The target is a DUF302 domain-containing protein from Thermococcus sp.

Target sequence: MQEFFSQMVEVERSGHGFEETVERIKEAAEKNGWKVTGVLDVRESLGINVCIVEICNSKYAGRALKKPETRWVAAMMPCRFAVAENPDGVYVYAMNMGLFAGAVEGELSEVFKGISEEDRKILSQALG

Starting binder sequence: DDDFVRKGQLRQQLQIAELLWQHHGSSEKARKTVRRMVDIVEDNREEIEDIFDDESERLLRRLVRKLENS

In silico complex, binder last:
């Protein structure tokens, strides 16, 4: 088991099967005002038991990209939940946005904090 | 165990560390975060050796040089 990921990547075990976990994430994101912008089913393309759900919320994206000096943040977008079926269960991986909130100042820090809270809420609703 | 997600996450984290350094490297908070990220990777290297590819190695080496020269 890779413990280093818990420090930089949120890793959560799902109480549901692979396909249901994907659908529950999509539903929870929409309930919380996020748009599902993509579903990348790696099983279909590469035969690997992973599905990536991409979500966006223009409220946060607009704030992060408004000024040229913070547009590099686009490289982190859209927010993604990677759903993986492992031998011992279904897991979901997401970037720990809280780490980056502590690395920057001002408005961008508040955006990262907000995204972190939203991501954790979405996962709590989808995986419980 | 699916290396696809883990390899992608490692590479992305190192890429973001480099972007953070590039755009906020004058900030002590940003430099501390980059150092922390590199430390986490190096401290756990044996555990994650199986997901290191050439790109992640190059990224890590560049980050280490930036930290040494600051």
């Amino acid at each position: 088991m890779q413990e280093f990921f818990s420090q930089m990547v949120e890793v959560e075990r799902s109480g549901h099967g692979f396909e249901e976990t994907v659908e529950r994430i999509k539903e929870a994101a929409e309930k919380n005002g996020w748009k599902v912008t993509g579903v990348l089913d790696v099983r279909e393309s590469l035969g690997i038991n992973v599905c990536i759900v991409e979500i966006c919320n223009s409220k946060y994206a607009g704030r992060a990209l408004k000024k040229p000096e913070t547009r590099w943040v686009a490289a982190m977008m859209p927010c993604r939940f990677a759903v993986a079926e492992n031998p011992d269960g279904v897991y979901v991986y997401a970037m720990n946005m809280g780490l980056f909130a502590g690395a920057v100042e001002g408005e961008l820090s508040e955006v990262f904090k907000g995204i972190s809270e939203e991501d954790r809420k979405i996962l709590s609703q989808a995986l419980g | 165990d699916d290396d696809f997600v883990r390899k992608g996450q490692l590479r992305q984290q190192l890429q973001i560390a480099e972007l953070l350094w590039q755009h906020h490297g004058s900030s002590e908070k940003a430099r501390k975060t980059v150092r922390r990220m590199v430390d986490i990777v190096e401290d756990n290297r044996e555990e994650i050796e199986d997901i290191f590819d050439d790109e992640s190695e190059r990224l890590l080496r560049r980050l280490v040089r930036k930290l040494e020269n600051s």

All structures and binding effects described here are computed predictions, not experimental measurements.

## Design 1: position 4

The first design mutates the binder's phenylalanine 4 to tyrosine. In helix 1, the original ring rests against target Val42, Leu46 and Ile48. The mutation seems to enhance predicted affinity, and this design becomes the incumbent. Tyr4 keeps those contacts and reaches target Val50, which suggests fuller coverage of this hydrophobic patch. Elsewhere, binder Lys29 gains a hydrogen bond to the backbone of target Val104.

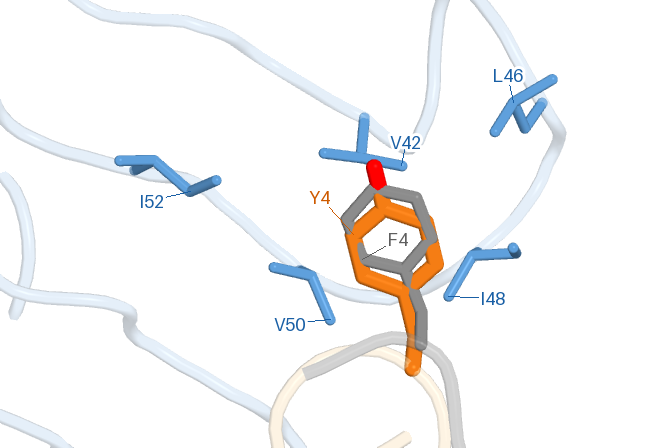
Phenylalanine 4 (old side chain, gray) to tyrosine (new, orange), beside target Val42, Leu46, Ile48 and Val50 (blue). Only one of the repeated predictions is pictured each time, with dashes for its possible hydrogen bonds; a bond that most other predictions lack is treated as absent in the text.

## Design 2: positions 2, 9 and 23

This design changes aspartate 2 to glutamate, glutamine 9 to aspartate and histidine 23 to phenylalanine. Asp2 hydrogen-bonds to target Asn86 and Tyr93, while Gln9 touches target Val9 and His23 target Trp72. The predicted change in binding is a large decrease, so the incumbent stays. No reliable pose emerges to show which mutation is responsible.

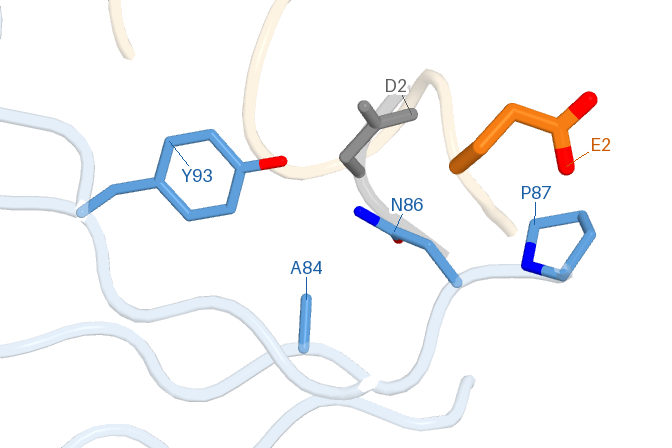
Aspartate 2 to glutamate, near target Asn86 and Tyr93.

## Design 3: positions 2, 6 and 33

The mutations are aspartate 2 to tyrosine, arginine 6 to tryptophan and threonine 33 to glutamine. The original residues meet target Asn86 and Tyr93, Phe5, and Leu99 and Ala103, respectively. Modelled binding is severely impaired, and the mutations are dropped. Each enlarges a side chain, so crowding is plausible, but the pose is too uncertain to confirm it.

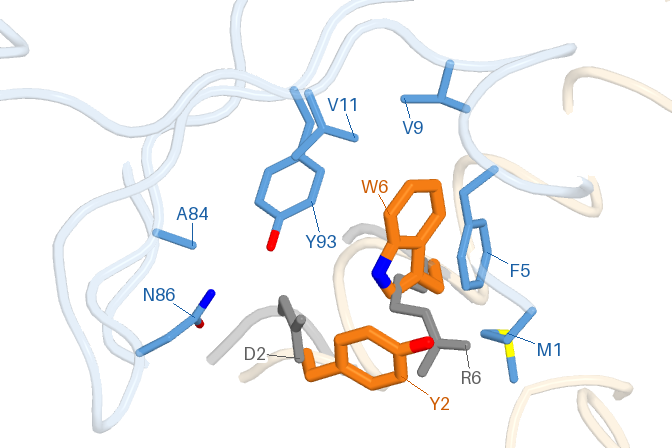
Aspartate 2 to tyrosine and arginine 6 to tryptophan, near target Phe5, Asn86 and Tyr93.

## Design 4: positions 1, 30 and 51

Here aspartate 1 changes to methionine, alanine 30 to arginine and isoleucine 51 to leucine. Backbone hydrogen bonds join Asp1 to target Asn49 and Glu85, and Ala30 to target Ala103; Ile51 touches target Phe5. When introduced together, the mutations greatly impair predicted binding and are discarded. The binder cannot be placed confidently, though arginine may be too bulky where the backbones meet.

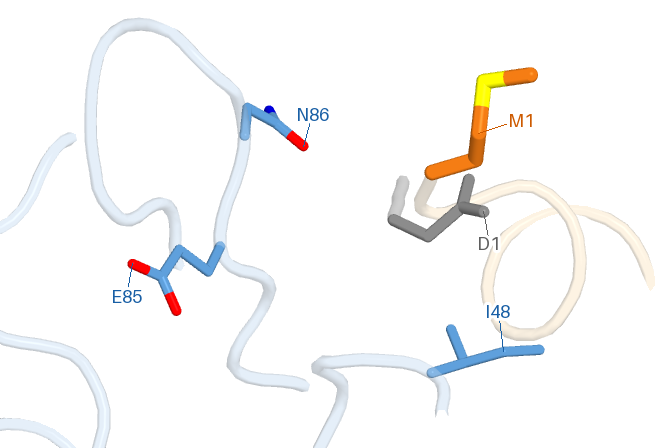
Aspartate 1 to methionine, near target Ile48, Glu85 and Asn86.

## Design 5: position 2

Mutating aspartate 2 to proline replaces the residue that hydrogen-bonds to target Asn86 and Tyr93. On evaluation, this binder is predicted to bind more weakly than the incumbent, which stands. Pro2 makes no lasting target contact, and binder Asp1 loses its contact with target Ile48. Proline has neither a backbone amide hydrogen nor a polar side chain, which probably explains the lost bonds.

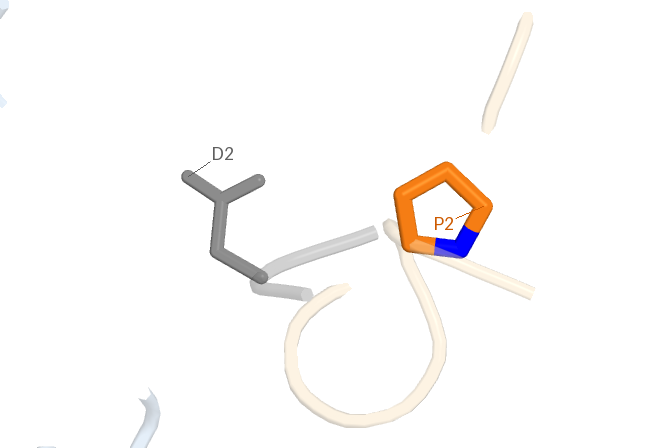
Aspartate 2 to proline, with the old binder overlaid on the new pose and no target residue near enough to draw.

## Design 6: positions 29, 30 and 40

In helix 2, lysine 29 changes to tryptophan, alanine 30 to proline and isoleucine 40 to leucine. Lys29 and Ala30 bond to the backbone of target Val104 and Ala103, while Ile40 lies against target Phe4, Gln7 and Met8. Computationally, this binder compares very unfavorably with the incumbent and is set aside. There is no dependable pose, but proline could disturb the helix and its backbone bond to the target.

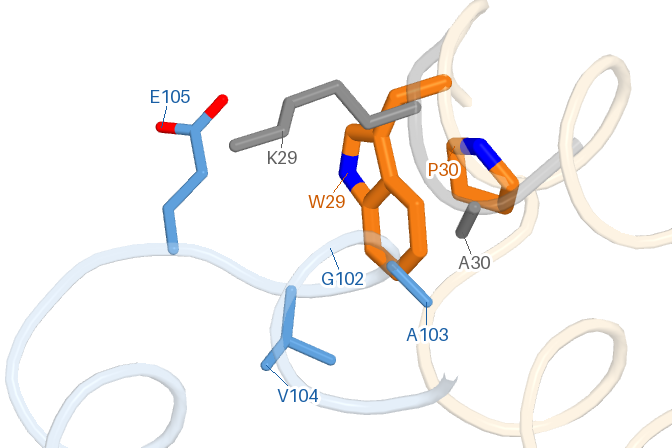
Lysine 29 to tryptophan and alanine 30 to proline, overlaid on the earlier pose beside target Ala103, Val104 and Glu105.

## Design 7: positions 6, 47 and 48

This design mutates arginine 6 to leucine, glutamate 47 to alanine and isoleucine 48 to leucine. Arg6 touches target Phe5, Glu47 hydrogen-bonds to the backbone of target Met1, and Ile48 touches target Phe4. The combination seems to enhance predicted affinity greatly, and all three mutations join Tyr4 in the new incumbent.

Leu6 now spans target Phe5 and Tyr93, Ala47 touches target Met1, and Leu48 meets target Met1 and Phe4. Replacing charged side chains with nonpolar ones plausibly suits this hydrophobic surface, although no single mutation can be credited.

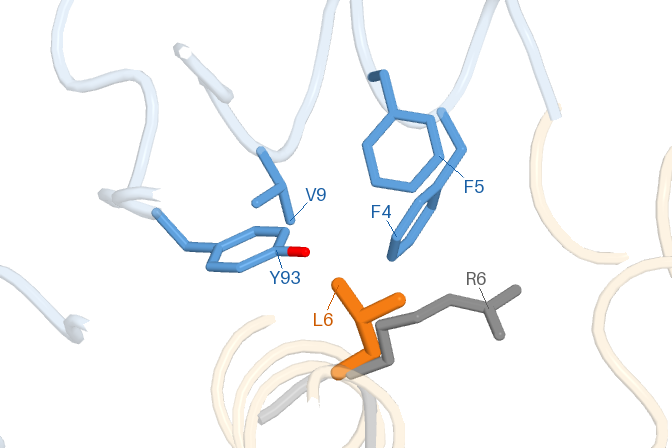
Arginine 6 to leucine, near target Phe5 and Tyr93.

## Design 8: position 40

Isoleucine 40 changes to leucine at a site bordered by target Glu3, Phe4, Gln7 and Met8. The computed effect is a large decrease in binding, so Ile40 is retained. Leu40 loses target Glu3, binder Val41 shifts from target Met8 to Phe4, and binder Asn44 loses its bond to target Met1. Side-chain branching apparently influences how helix 2 sits on the target.

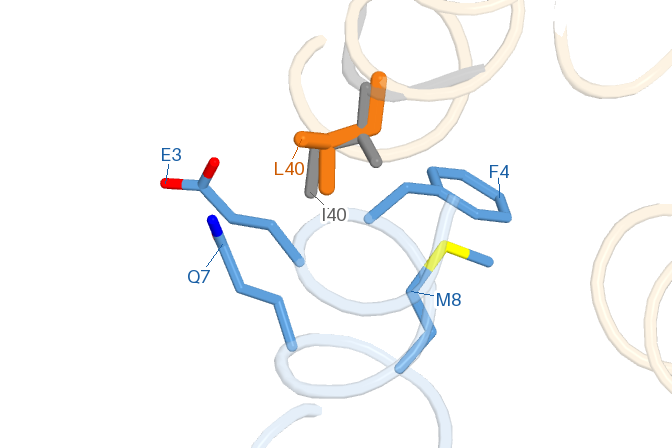
Isoleucine 40 to leucine, near target Glu3, Phe4, Gln7 and Met8.

## Design 9: positions 10, 12 and 20

The mutations are leucine 10 to isoleucine, glutamine 12 to histidine and leucine 20 to isoleucine. Leu10 grazes target Phe4, Gln12 hydrogen-bonds to target Arg80, and Leu20 contacts target Trp72 and Ala103. Predicted binding is strongly impaired, and the incumbent remains. Isoleucine favors helices less than leucine does, but without a credible pose the cause stays open.

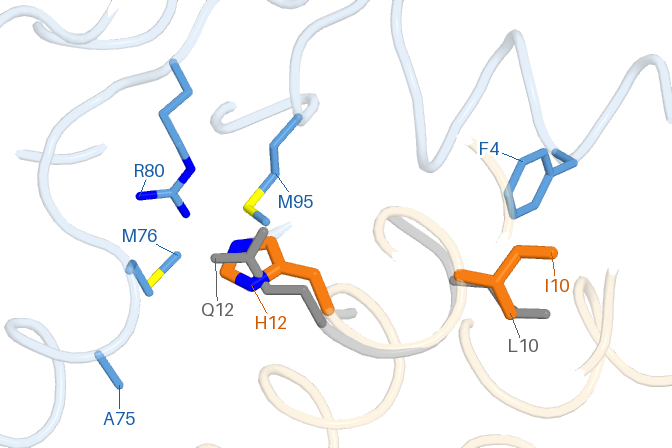
Glutamine 12 to histidine and leucine 10 to isoleucine, overlaid on the earlier pose near target Phe4, Arg80 and Met95.

## Design 10: position 6

Leucine 6, which contacts target Phe5 and Tyr93, changes to phenylalanine. In this binder, the mutation sharply impairs modelled binding and is not kept. No trustworthy pose results; a larger, rigid ring may not fit where leucine does.

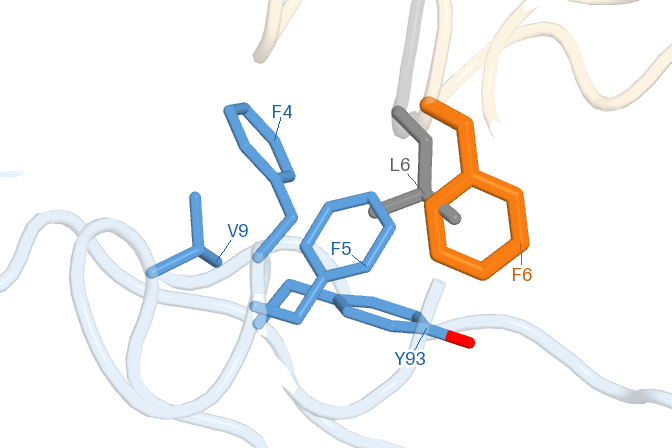
Leucine 6 to phenylalanine, near target Phe5, Val9 and Tyr93.

## Design 11: positions 12, 13 and 48

Glutamine 12 changes to aspartate, glutamine 13 to tryptophan and leucine 48 to isoleucine. The glutamines hydrogen-bond to target Arg80 and the Met8 backbone, respectively, and Leu48 touches target Met1 and Phe4. This binder is expected to bind far more weakly than the incumbent and is discarded. Asp12 forms a salt bridge with target Arg80, and Trp13 reaches target Leu99. These gains may be outweighed by losses, including the bond to target Met8.

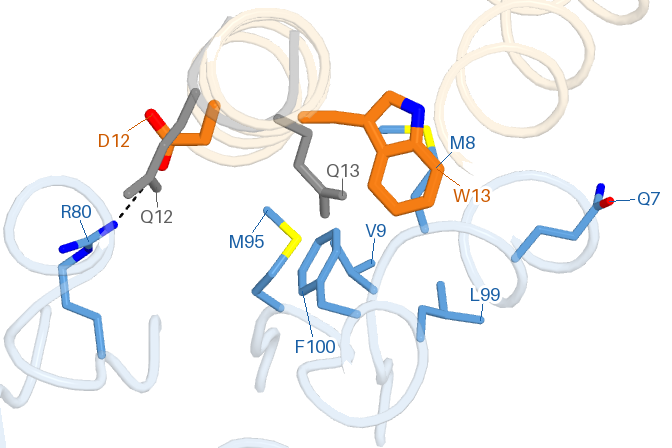
Glutamine 13 to tryptophan and glutamine 12 to aspartate, near target Met8, Arg80 and Leu99.

## Design 12: positions 6, 30 and 51

This design mutates leucine 6 to methionine, alanine 30 to glutamate and isoleucine 51 to aspartate. Leu6 meets target Phe5 and Tyr93, Ala30 bonds to target Ala103, and Ile51 now has no persistent partner. Computationally, it binds much less favorably than the incumbent, which is retained. Its placement is too uncertain for contacts to explain why.

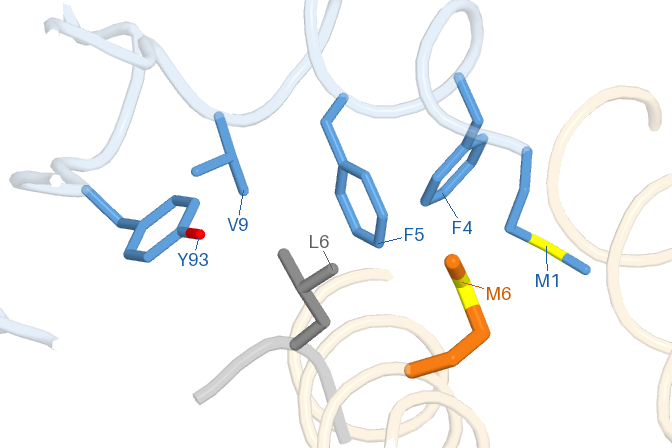
Leucine 6 to methionine, near target Phe5 and Tyr93.

## Design 13: position 12

Glutamine 12, which bonds to target Arg80 and touches target Met95, changes to arginine. The mutation seems to leave predicted affinity about intact, and the incumbent keeps its place. Arg12 retains the Met95 contact and hydrogen-bonds to the backbone of target Met76, perhaps offsetting repulsion from target Arg80.

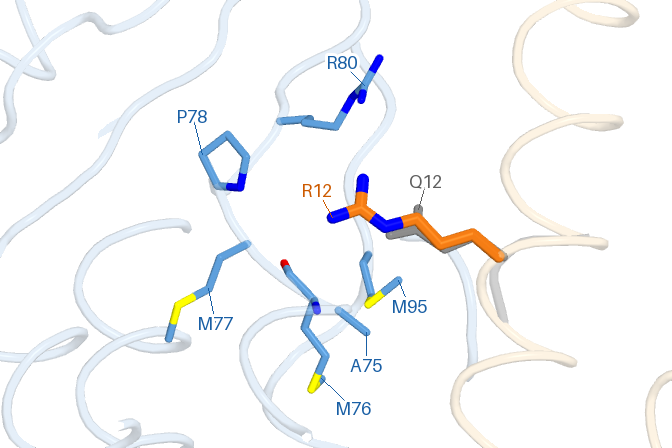
Glutamine 12 to arginine, near target Met76, Arg80 and Met95.

## Design 14: position 48

Leucine 48, lying against target Met1 and Phe4, changes to arginine. The predicted change in binding is essentially none, and Leu48 stays. Arg48 only brushes target Gln2, which suggests that the leucine's packing is dispensable.

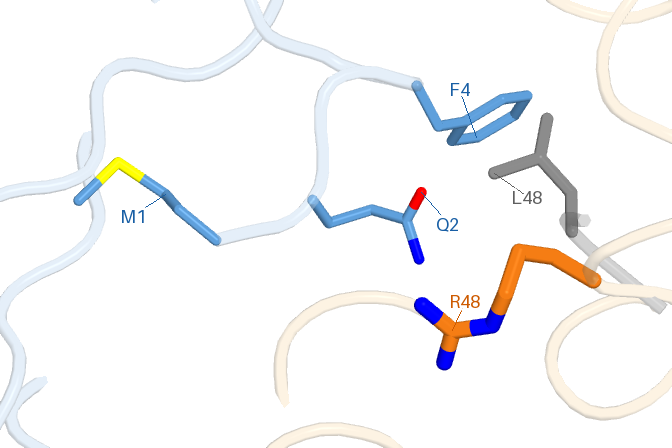
Leucine 48 to arginine, near target Met1, Gln2 and Phe4.

## Design 15: positions 9, 20 and 40

The mutations are glutamine 9 to tyrosine, leucine 20 to phenylalanine and isoleucine 40 to leucine. Gln9 touches target Val9, Leu20 target Trp72 and Ala103, and Ile40 the target's N-terminal helix. Modelled binding is greatly impaired, and none is carried forward. No clear pose emerges, but design 8 suggests that Leu40 alone could account for the loss.

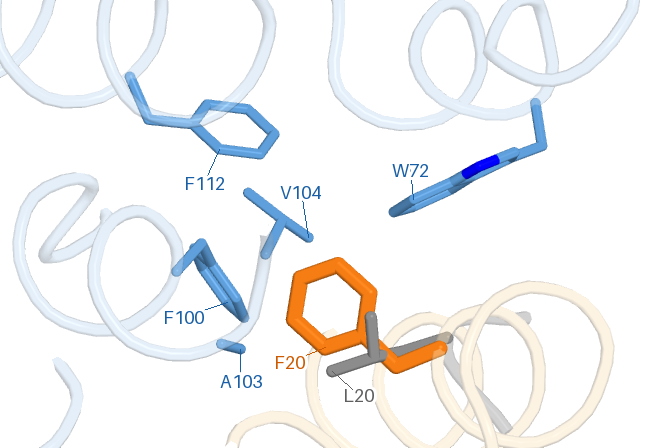
Leucine 20 to phenylalanine, near target Trp72, Phe100 and Ala103.

## Design 16: positions 13, 36 and 49

Glutamine 13 changes to tryptophan, arginine 36 to lysine and glutamate 49 to alanine. Gln13 bonds to the backbone of target Met8 and Arg36 to target Gln7; Glu49 has no stable target contact. Introduced together, these mutations severely impair predicted binding and are dropped. Both hydrogen bonds vanish, as do backbone bonds from the binder's N-terminus to target Glu85 and Asn86. The resemblance to design 11 casts suspicion on the bulky Trp13, although neither design isolates it.

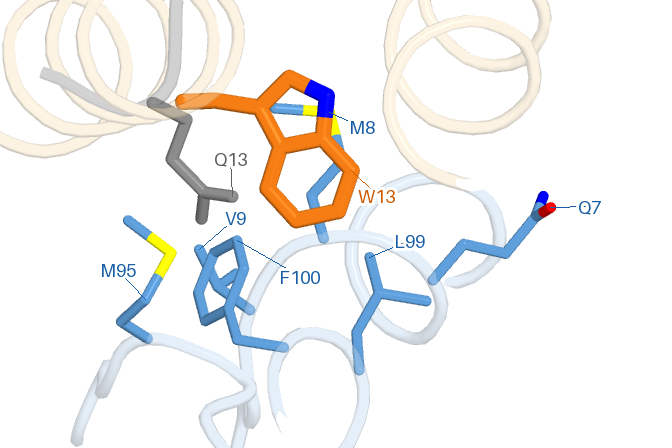
Glutamine 13 to tryptophan, near target Met8, Met95 and Leu99.

## Design 17: position 19

Leucine 19, resting on target Trp72, changes to isoleucine. On evaluation, this binder is predicted to bind far more weakly than the incumbent, so Leu19 remains. The pose is unresolved, but branching nearer the backbone may suit the helix or the tryptophan contact poorly.

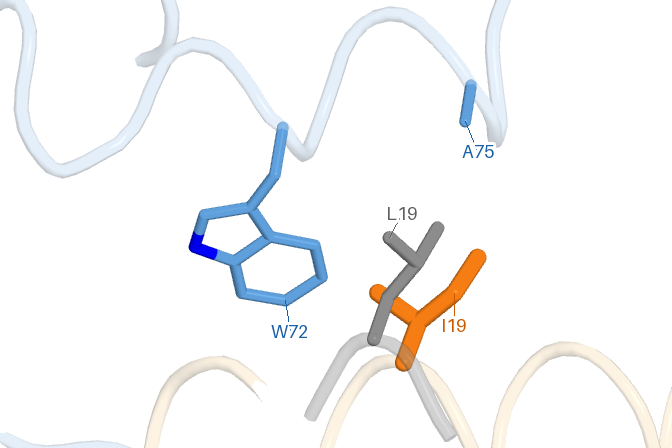
Leucine 19 to isoleucine, near target Trp72 and Ala75.

## What the predictions favor

Design 7 is the best overall, with a confidently modelled interface and far better predicted binding than the start. It carries Tyr4, Leu6, Ala47 and Leu48.

Final sequence: DDDYVLKGQLRQQLQIAELLWQHHGSSEKARKTVRRMVDIVEDNREALEDIFDDESERLLRRLVRKLENS

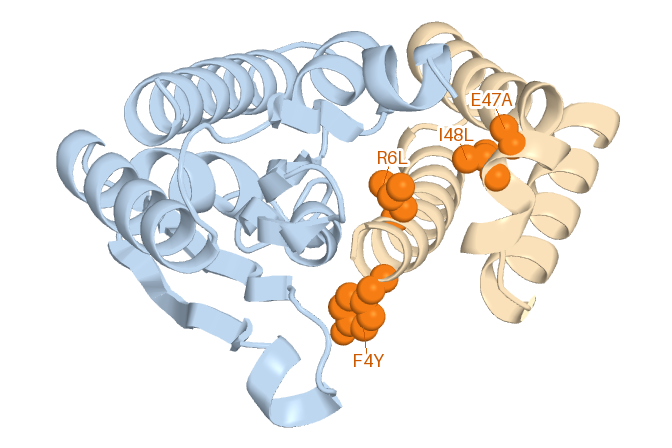
The final complex, with the target pale blue, the binder pale orange and side chains that differ from the start as orange spheres.

The predictions favor a binder whose two helices closely fit a largely hydrophobic surface. They prefer tyrosine at position 4 against the target's aliphatic patch, leucine at 6 against target Phe5 and Tyr93, leucine at 19 on target Trp72, and isoleucine at 40 on the target's N-terminal helix. Binder Val5, Ile16, Leu20 and Met37 add nonpolar packing, though none is varied alone.

Among polar contacts, the favored design retains Asp2 bonded to target Asn86 and Tyr93, Gln13 bonded to the backbone of target Met8, and a small Ala30 against target Ala103; support for the latter two comes only from combined mutations. Positions 12 and 48 each tolerate arginine. The clearest changes to avoid are proline at 2, phenylalanine at 6, and exchanges between leucine and isoleucine at 19 and 40, where hydrophobicity appears insufficient without a matching shape.